Scientist: The surface this binder covers is mostly loop, with a strand residue and a few helical positions beside it. It mixes aromatic and greasy side chains with charges of both signs. It belongs to a DUF1643 domain-containing protein from Planctomycetota, and the binder is a nanobody. Both chains are numbered sequentially from their first residue.

Target sequence: MRGWATFDDTERYRYTLGRRWAPGGSRVCFCLLNPSTADAKVLDPTLTRCFGYAKRWGFSTMDVCNIFALRSTDPKGLRQVDDPIGPGNDAAIVKLAKRADLVIVGWGTHAKLKDRHTQVMDLLGPICAPKCLGVTKEGYPKHPLYLRADLEPMAM

Starting nanobody: QVQLQESGGGLVQAGGSLRLSCAKSGRDSVIFSMGWFRQAPGKEREFVAAIKLFARKTNYADSVKGRFTILRDKGMNTAYLQMNSLEPEDTAVYYCAASAAPHGFEPGKTFWGQGTQVTVSS

Predicted complex (target, then binder):
């Protein structure tokens, strides 16, 4: 298995993360809320679940981006900085979405901060028809943490 | 809704070749596999070949191994069935299938084409 991640110079922002476990070239991109602890070498619980989905669905490569690039273990941390998005994050989302065979969004209700969910849907719309793993009562695509391991992608 | 359109069927002499195509359209479901089934008169529909679109893994019925090849286009919207060394026993209506299930062709998650006739004469 090969792993990679890209950060800004301060490592406060993680723009991309990836894993490849088979040849074949098929790629799934997960666009989530914000990075936690995962890096080029270690997955966190959320990305471990995403990896399980990607393998189950037959992909050879997983890319991960986030609507906020600020690394934080707690979503409340996103409100404690002037720029939780990161200056390179829109470009990273677009790059990963353009090369993906399937894009899954799963950012939950915290995506409402700074109207970010709307901004990212505007970025994705010209590129793809994103799918999700479920929808919250409020209409947001569910974050994959604690979801069942056997879910399938669905239309938003 | 996912829709499937087959083409390429027809009449061919034994030993000949045909290539079937199946184009899928619609964006509401993620399709994990495409494949071909066939039904001869008076018989049950039987599996012929399938390809897992993202894994590019193929599977064939024993009766067609070495003679038939399933392929897909780079965009994953079309599956092809190259049928070589055709025999009269291959005569059937061939149906394209697309599966929204990750691991096979499950009832309720499978979309079907209308079928295309293949007739192999002696």
């Amino acid at each position: 298995m090969r792993g990679w991640a890209t950060f800004d110079d301060t490592e406060r922002y993680r723009y991309t993360l990836g894993r490849r476990w088979a040849p074949g070239g098929s790629r799934v991109c997960f666009c989530l809320l914000n990075p936690s602890t995962a890096d080029a070498k270690v997955l966190d619980p959320t990305l471990t679940r995403c990896f399980g989905y990607a393998k189950r669905w037959g992909f050879s490569t997983m890319d991960v981006c986030n609507i906020f690039a600020l690394r934080s273990t707690d979503p409340k941390g996103l409100r404690q900085v002037d720029d939780p998005i990161g200056p390179g994050n829109d470009a990273a989302i677009v790059k990963l979405a353009k090369r993906a065979d399937l894009v899954i969004v799963g950012w939950g209700t915290h995506a409402k901060l700074k109207d970010r969910h709307t901004q990212v849907m505007d970025l994705l719309g010209p590129i793809c028809a994103p799918k999700c793993l479920g929808v919250t009562k409020e209409g947001y695509p569910k974050h994959p943490l604690y979801l069942r391991a056997d879910l399938e992608p669905m239309a938003m | 809704q996912v829709q499937l359109q087959e083409s390429g069927g027809g009449l061919v002499q034994a030993g000949g070749s045909l290539r079937l195509s199946c184009a899928k359209s619609g964006r509401d479901s993620v399709i994990f596999s495409m494949g071909w089934f066939r039904q001869a008169p008076g018989k049950e529909r039987e599996f012929v070949a399938a390809i897992k679109l993202f894994a590019r893994k193929t599977n064939y019925a024993d009766s067609v191994k070495g003679r038939f090849t399933i392929l897909r286009d780079k965009g994953m919207n079309t599956a092809y069935l190259q049928m070589n060394s055709l025999e009269p026993e291959d005569t059937a209506v061939y149906y394209c299938a697309a599966s929204a299930a990750p691991h096979g062709f499950e009832p309720g998650k499978t979309f079907w084409g209308q079928g295309t006739q293949v007739t192999v004469s002696s």

Which residues meet there?

Colleague: All of this is computed, not measured: the structures are predictions, and each change in binding reflects a structure prediction model's interface score for that variant.

In the starting model, CDR1 covers the greasy part. The binder's Val30 lies against the target's Leu102, Lys131 and Pro153, and its Phe32 covers Trp57 and Pro153. Arg27 rests on Ala129, and its backbone hydrogen-bonds to Lys131. In CDR2, the backbone of Phe54 hydrogen-bonds to Ser26 while its ring sits against Phe59 and Asp101. Ala55 pairs backbone to backbone with Gly58 and sits close against it. In CDR3, Pro102 leans on Glu152, and Lys109 forms a salt bridge with that same glutamate. Met76, from the framework, touches Asp101.

Scientist: Take the starting design as the reference. His103 is in CDR3, near the target's Arg56. Describe the change in predicted affinity resulting from H103D.

Colleague: Predicted affinity rises, so H103D is carried forward into the reference. His103 makes only slight contact with Arg56, whereas Asp103 forms a salt bridge with it. The likely reason is charge: a negative side chain suits a positive arginine better than histidine does. In this new reference, Pro102 also rests on Trp57 as well as Glu152.

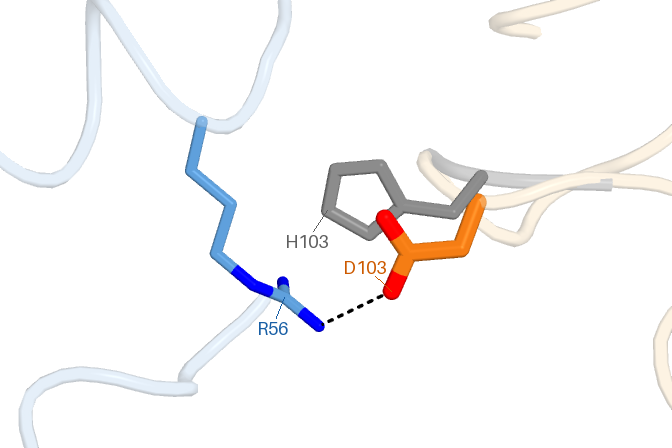
Close-up of H103D, with the old side chain in gray, the new one in orange and the target's Arg56 in blue. The close-ups each come from a single predicted structure, whose polar contacts are dashed; the text goes by what most predictions agree on, which may be fewer bonds.

Scientist: The next candidate changes two CDR3 positions, the new Asp103 and Lys109. Would D103Y/K109E make the binder better?

Colleague: Probably not; it looks far worse in the prediction, and the reference stays as it is. In the reference, Asp103 pairs with the target's Arg56 and Lys109 with Glu152. With both substitutions, the model finds no dependable placement, so there are no new contacts to read. One plausible problem is that Glu109 would bring a negative charge towards the negative Glu152. The two changes come together, though, so neither can be blamed alone.

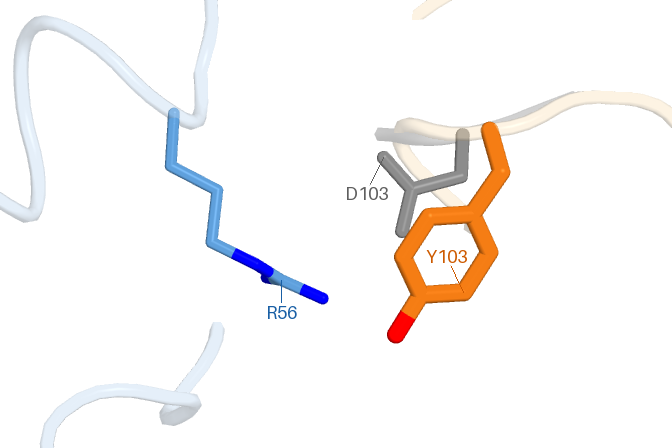
Close-up of D103Y, with the variant laid onto the earlier design's pose and the target's Arg56 drawn.

Scientist: Now a single change in CDR1, where Phe32 meets Trp57 and Pro153. Can you tell me whether F32V improves or worsens binding to the target?

Colleague: Worsens it, by a large margin in the prediction, so the reference keeps Phe32. Its ring covers the target's Trp57 and Pro153, and with Val32 the model no longer settles on a trustworthy pose. Valine is smaller and has no aromatic ring, so it probably can't cover that patch. Since this is the only substitution, the predicted loss belongs to it.

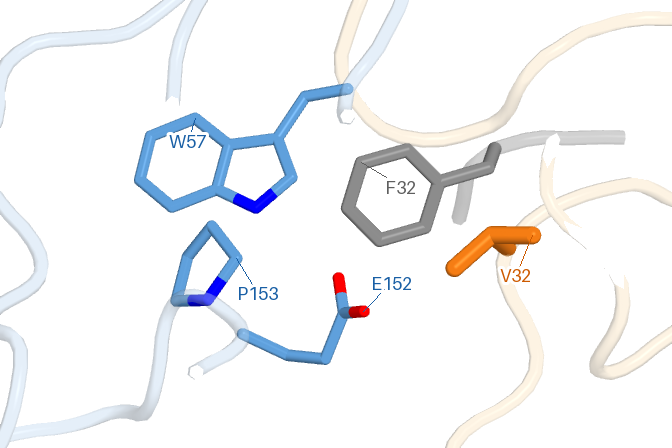
Close-up of F32V, with the target's Trp57, Glu152 and Pro153 drawn.

Scientist: What about Arg27 in CDR1 together with Asp103 in CDR3? Describe the change in predicted affinity resulting from R27E/D103F.

Colleague: Predicted affinity falls sharply, and the reference is unchanged. There, the backbone of Arg27 hydrogen-bonds to the target's Lys131, and Asp103 holds its salt bridge with Arg56. The candidate has no reliable pose to compare. Phe103 can't form that salt bridge, but Glu27 is not an obvious mismatch beside a positive lysine. The contacts don't explain the size of the drop or divide it between the two.

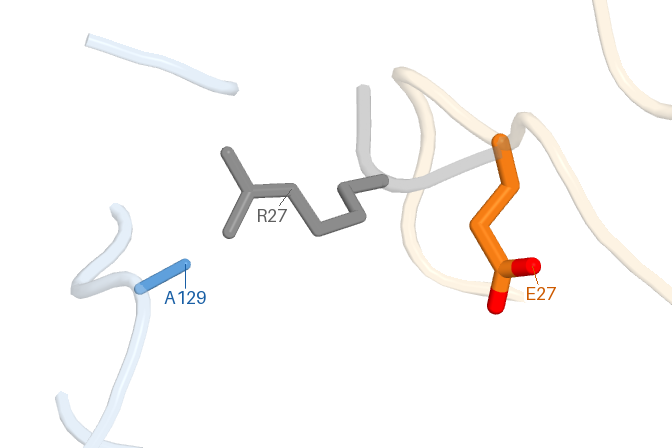
Close-up of R27E, with the target's Ala129 drawn.

Scientist: Suppose position 27 becomes aromatic instead, and Ala101 in CDR3 becomes larger. Would R27F/A101M make the binder better?

Colleague: Probably not; it looks worse in the prediction, and neither substitution is kept. The binder shifts to a different pose. Arg27's backbone bond to the target's Lys131 is gone, and Phe27 finds no lasting contact. Ala101 only grazes Glu152 in the reference, and Met101 has no steady partner either. The added greasy bulk seems to gain nothing at the interface, but the two effects can't be separated.

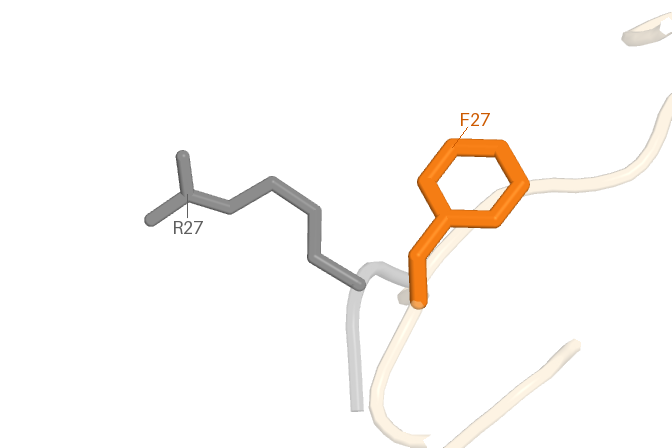
Close-up of R27F, with the old binder laid onto the new pose and no target residue close enough to be drawn.

Scientist: Ala55 in CDR2 sits against Gly58, and Pro102 in CDR3 lies on Trp57 and Glu152. Can you tell me whether A55L/P102K improves or worsens binding to the target?

Colleague: Worsens it, and the predicted drop is large, so the reference stands. The model gives no dependable pose for the pair. Ala55 is small and close to the target's Gly58, with a backbone pairing between them, so the bulkier leucine may not fit there. That is only an inference, because P102K changes a second contact at the same time.

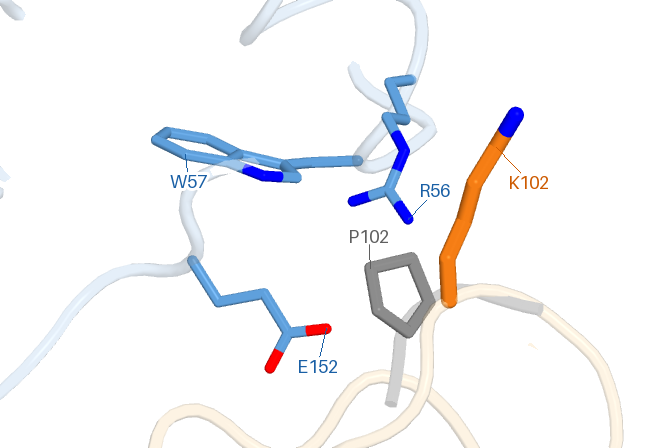
Close-up of P102K, with the variant laid onto the earlier design's pose and the target's Arg56, Trp57 and Glu152 drawn.

Scientist: Another pair joins CDR1 and CDR3: Asp28, near Lys131 and Ala155, and Pro102 again. Describe the change in predicted affinity resulting from D28T/P102F.

Colleague: Predicted affinity falls, again by a wide margin, and the reference does not move. Asp28 makes only light contact with the target's Lys131 and Ala155, while Pro102 rests on Trp57 and Glu152. No trustworthy pose emerges for the candidate. Phenylalanine is much larger than proline and may be hard to fit at 102, but the loss of Asp28's negative charge is mixed into the same result.

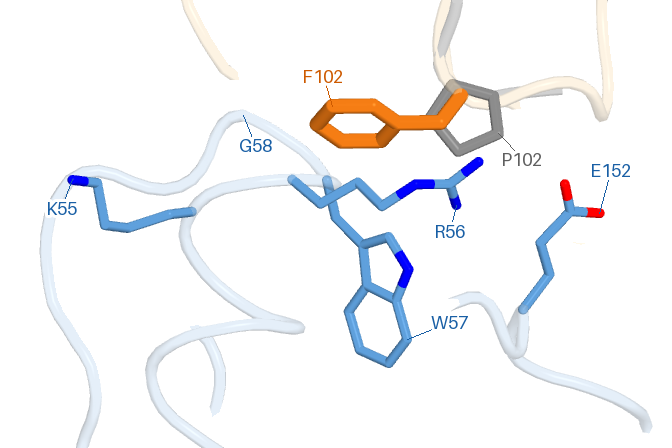
Close-up of P102F, with the variant laid onto the earlier design's pose and the target's Lys55, Arg56, Trp57, Gly58 and Glu152 drawn.

Scientist: Val30 touches Leu102, Lys131 and Pro153. Would V30I/A55L, which enlarges one residue in CDR1 and one in CDR2, make the binder better?

Colleague: Probably not; it looks far worse in the prediction, and both original residues stay. The model can't place this candidate with confidence. Both substitutions keep the greasy character and add size, so crowding is a reasonable suspicion: at the target's Leu102 and Pro153 for Ile30, at Gly58 for Leu55. A55L now appears in two poor candidates, each time with a partner, so the case against it is suggestive but not isolated.

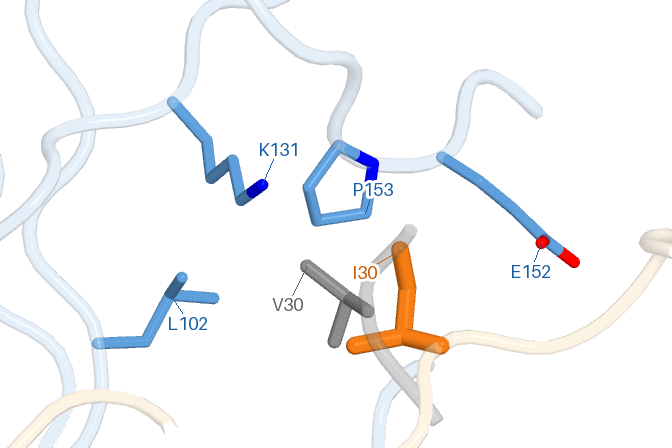
Close-up of V30I, with the target's Leu102, Lys131, Glu152 and Pro153 drawn.

Scientist: Ser29 in CDR1 has no steady contact with the target, and Ala101 in CDR3 only brushes Glu152. Can you tell me whether S29Y/A101S improves or worsens binding to the target?

Colleague: Improves it, according to the prediction, and both substitutions join H103D in the reference. The visible changes are small. Tyr29 now lightly touches the target's Lys131, and Ser101 meets Glu152 about as lightly as alanine does. Asp103 also comes near Glu152, which should be mildly unfavorable because both are negative. The contacts don't really account for the gain, and it can't be assigned to either substitution.

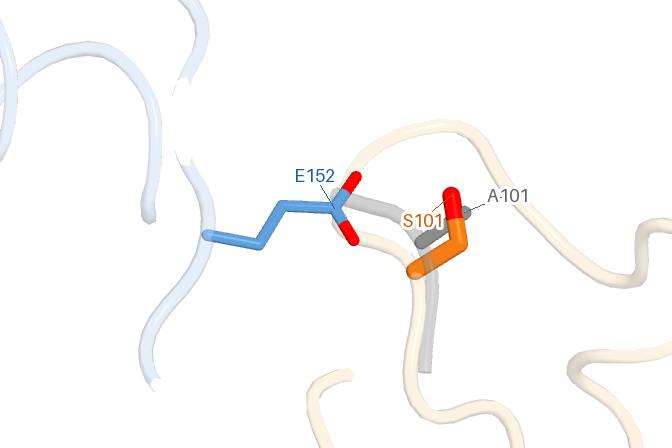
Close-up of A101S, with the target's Glu152 drawn.

Scientist: Back to Phe32 and Pro102, both touching Trp57. Describe the change in predicted affinity resulting from F32Y/P102I.

Colleague: Predicted affinity falls steeply, so the reference keeps Phe32 and Pro102. Here the contacts can be read. Tyr32 still covers the target's Trp57 but loses Pro153, while Ile102 adds Arg56 to its contacts with Trp57 and Glu152. Elsewhere, Phe54 leaves Asp101, and the salt bridges from Asp103 to Arg56 and from Lys109 to Glu152 both disappear. The extra contact at 102 evidently doesn't offset those losses, though the pair doesn't show which substitution causes them.

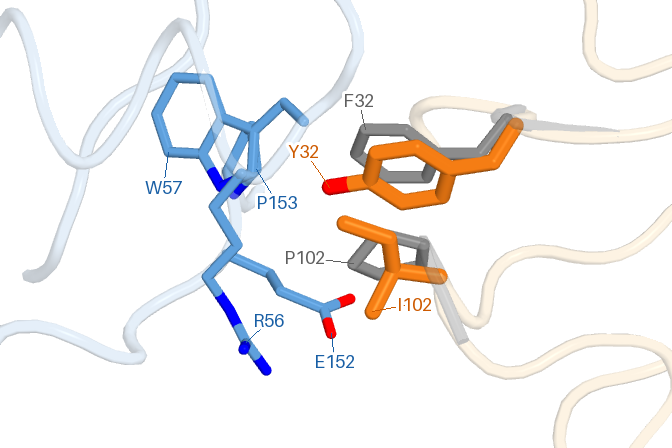
Close-up of P102I and F32Y, with the target's Arg56, Trp57, Glu152 and Pro153 drawn.

Scientist: Ala100 sits early in CDR3 and barely reaches Glu152. Would A100P make the binder better?

Colleague: Probably not; it looks unchanged in the prediction, and the reference keeps Ala100. Pro100 makes the same faint contact with the target's Glu152. The salt bridge between Lys109 and Glu152 is lost, yet the prediction hardly responds. That bridge may contribute less than its opposite charges suggest.

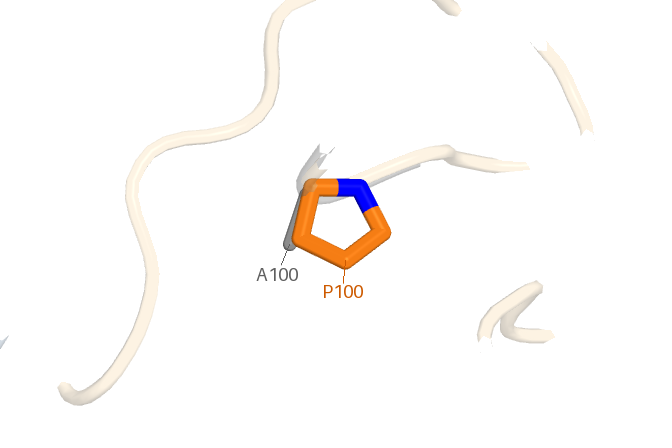
Close-up of A100P, with no target residue close enough to be drawn.

Scientist: What if Pro102 becomes leucine while Lys109 keeps its positive charge as arginine? Can you tell me whether P102L/K109R improves or worsens binding to the target?

Colleague: Neither; it looks neutral in the prediction, and the reference is retained. Leu102 keeps the target's Trp57 and Glu152 and adds Arg56. Arg109 still forms a salt bridge with Glu152, as its positive charge allows. Asp103, however, loses its salt bridge with Arg56, and also moves out of its unfavorable closeness to Glu152. Gains and losses may simply cancel.

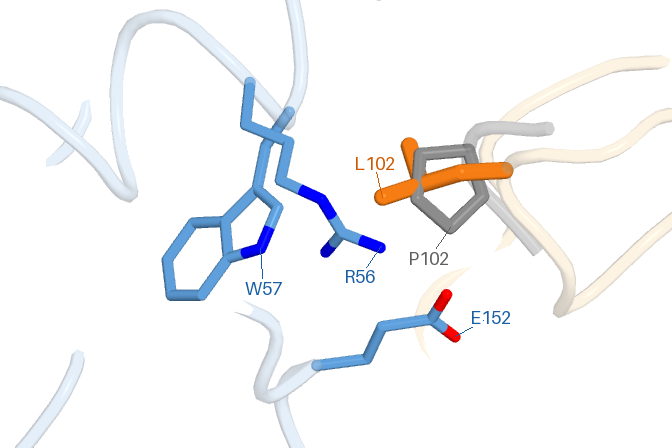
Close-up of P102L, with the target's Arg56, Trp57 and Glu152 drawn.

Scientist: A100P could also be paired with the removal of Asp103's charge. Describe the change in predicted affinity resulting from A100P/D103S.

Colleague: Predicted affinity holds steady, and neither substitution is adopted. Pro100 again only skims the target's Glu152. Ser103 just touches Arg56, so the salt bridge is gone, but so is the like-charge approach to Glu152. Removing a helpful and an unhelpful charge contact together may explain the flat result.

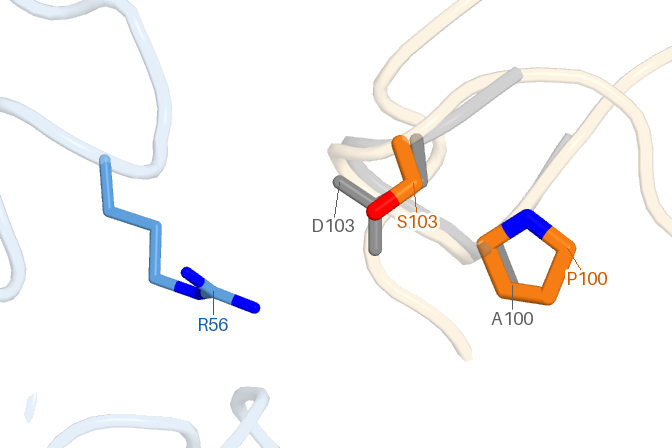
Close-up of D103S and A100P, with the target's Arg56 drawn.

Scientist: Position 102 could also take valine, with Glu106, which has no steady target contact, becoming arginine. Would P102V/E106R make the binder better?

Colleague: Probably, yes; the prediction favors it, and both substitutions enter the reference. Val102 keeps the packing on the target's Trp57 and Glu152, and its backbone gains a hydrogen bond to Glu152. That extra bond plausibly helps. Arg106 still has no steady contact, so its share is unclear. The gain comes even though Asp103 loses its salt bridge with Arg56.

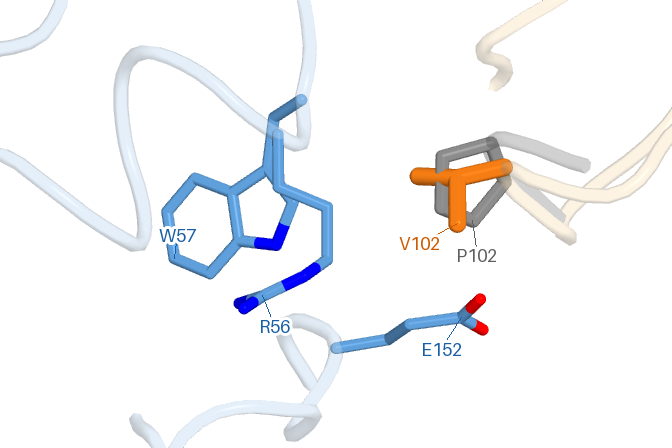
Close-up of P102V, with the target's Arg56, Trp57 and Glu152 drawn.

Scientist: Consider the two neighbors on the greasy patch, Val30 and Phe32. Can you tell me whether V30G/F32Y improves or worsens binding to the target?

Colleague: Worsens it, with a large predicted drop, so both residues stay. In the reference, Val30 covers the target's Leu102, Lys131 and Pro153, and Phe32 covers Trp57 and Pro153. The candidate has no pose worth trusting. Glycine has no side chain with which to cover the greasy surface, a likely weakness, but F32Y is present too and the blame can't be divided.

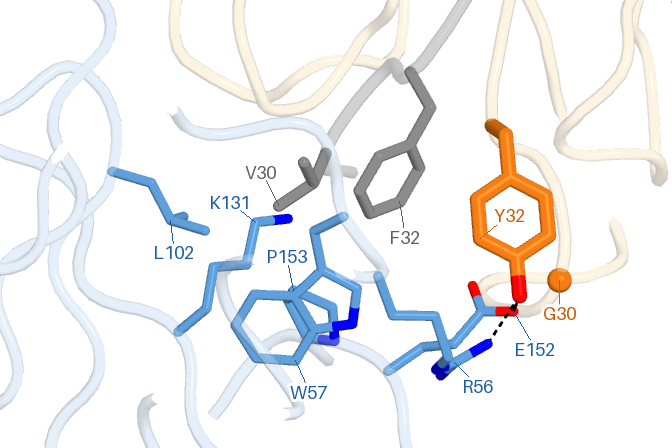
Close-up of F32Y and V30G, with the target's Arg56, Trp57, Leu102, Lys131, Glu152 and Pro153 drawn.

Scientist: Tyr29 touches Lys131 lightly, and Ala100 is still near Glu152. Describe the change in predicted affinity resulting from Y29E/A100F.

Colleague: Predicted affinity falls, plainly though not drastically, and the reference stays put. Glu29 makes no steady contact, and Phe100 only grazes the target's Glu152. Asp28 gains a salt bridge with Lys131, and the binder's own Arg56 gains packing and a hydrogen bond at Ser26. Against that, Arg27 loses its packing on Ala129, its side-chain hydrogen bond to the backbone of Cys128 and its backbone bond to Lys131. The new contacts probably don't make up for losing Arg27's.

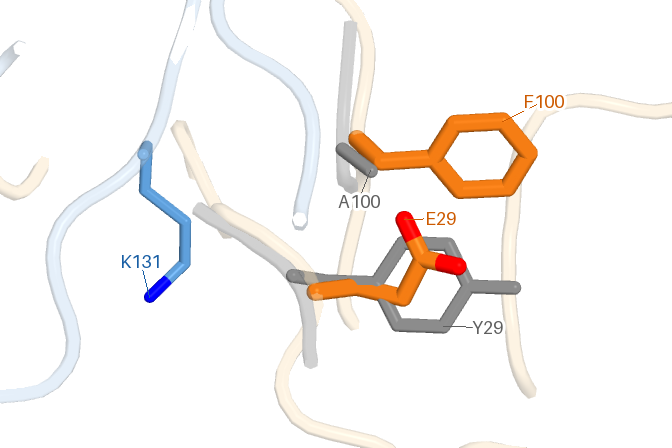
Close-up of A100F and Y29E, with the target's Lys131 drawn.

Scientist: So which design stands as the overall best, and what does this target want from a binder?

Colleague: The best is the reference carrying H103D, S29Y, A101S, P102V and E106R, predicted to be far better than the start.

Final nanobody: QVQLQESGGGLVQAGGSLRLSCAKSGRDYVIFSMGWFRQAPGKEREFVAAIKLFARKTNYADSVKGRFTILRDKGMNTAYLQMNSLEPEDTAVYYCAASASVDGFRPGKTFWGQGTQVTVSS

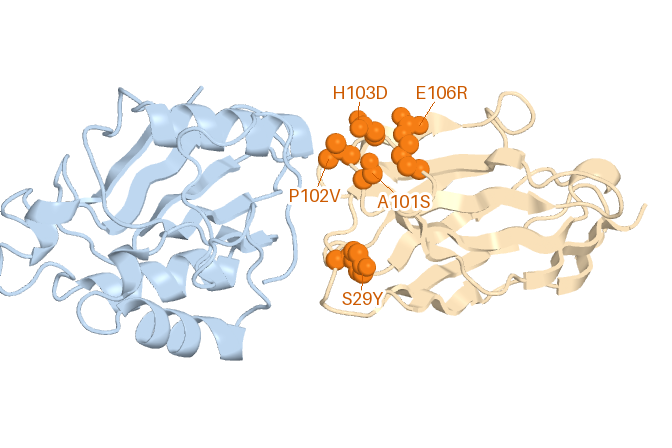
The whole final complex, with the target in pale blue, the binder in pale orange and the side chains that differ from the start as orange spheres.

The predictions favor keeping Phe32 above all. It covers the target's Trp57 and Pro153, and valine alone there is costly. Tyrosine also appears only in poor candidates, always with a partner. Beside it, Val30 suits Leu102 and Pro153: a medium-sized greasy side chain looks best, with isoleucine and glycine both doubtful.

Position 55 seems to want something small against Gly58, so leucine is best avoided. Arg27 anchors the edge near Ala129, Cys128 and Lys131, and candidates that replace it or lose its contacts fare worse. Phe54 and Met76 stay in place throughout, so their roles are seen but untested.

In CDR3, position 102 favors a compact greasy residue on Trp57 and Glu152. Valine is in the best design and leucine looks tolerated, while lysine and phenylalanine appear only in failing pairs. A positive residue at 109 suits Glu152, although losing that salt bridge can be neutral. Aspartate at 103 beats histidine in the starting design, but its bond to Arg56 is absent from the final model, so that bond isn't essential.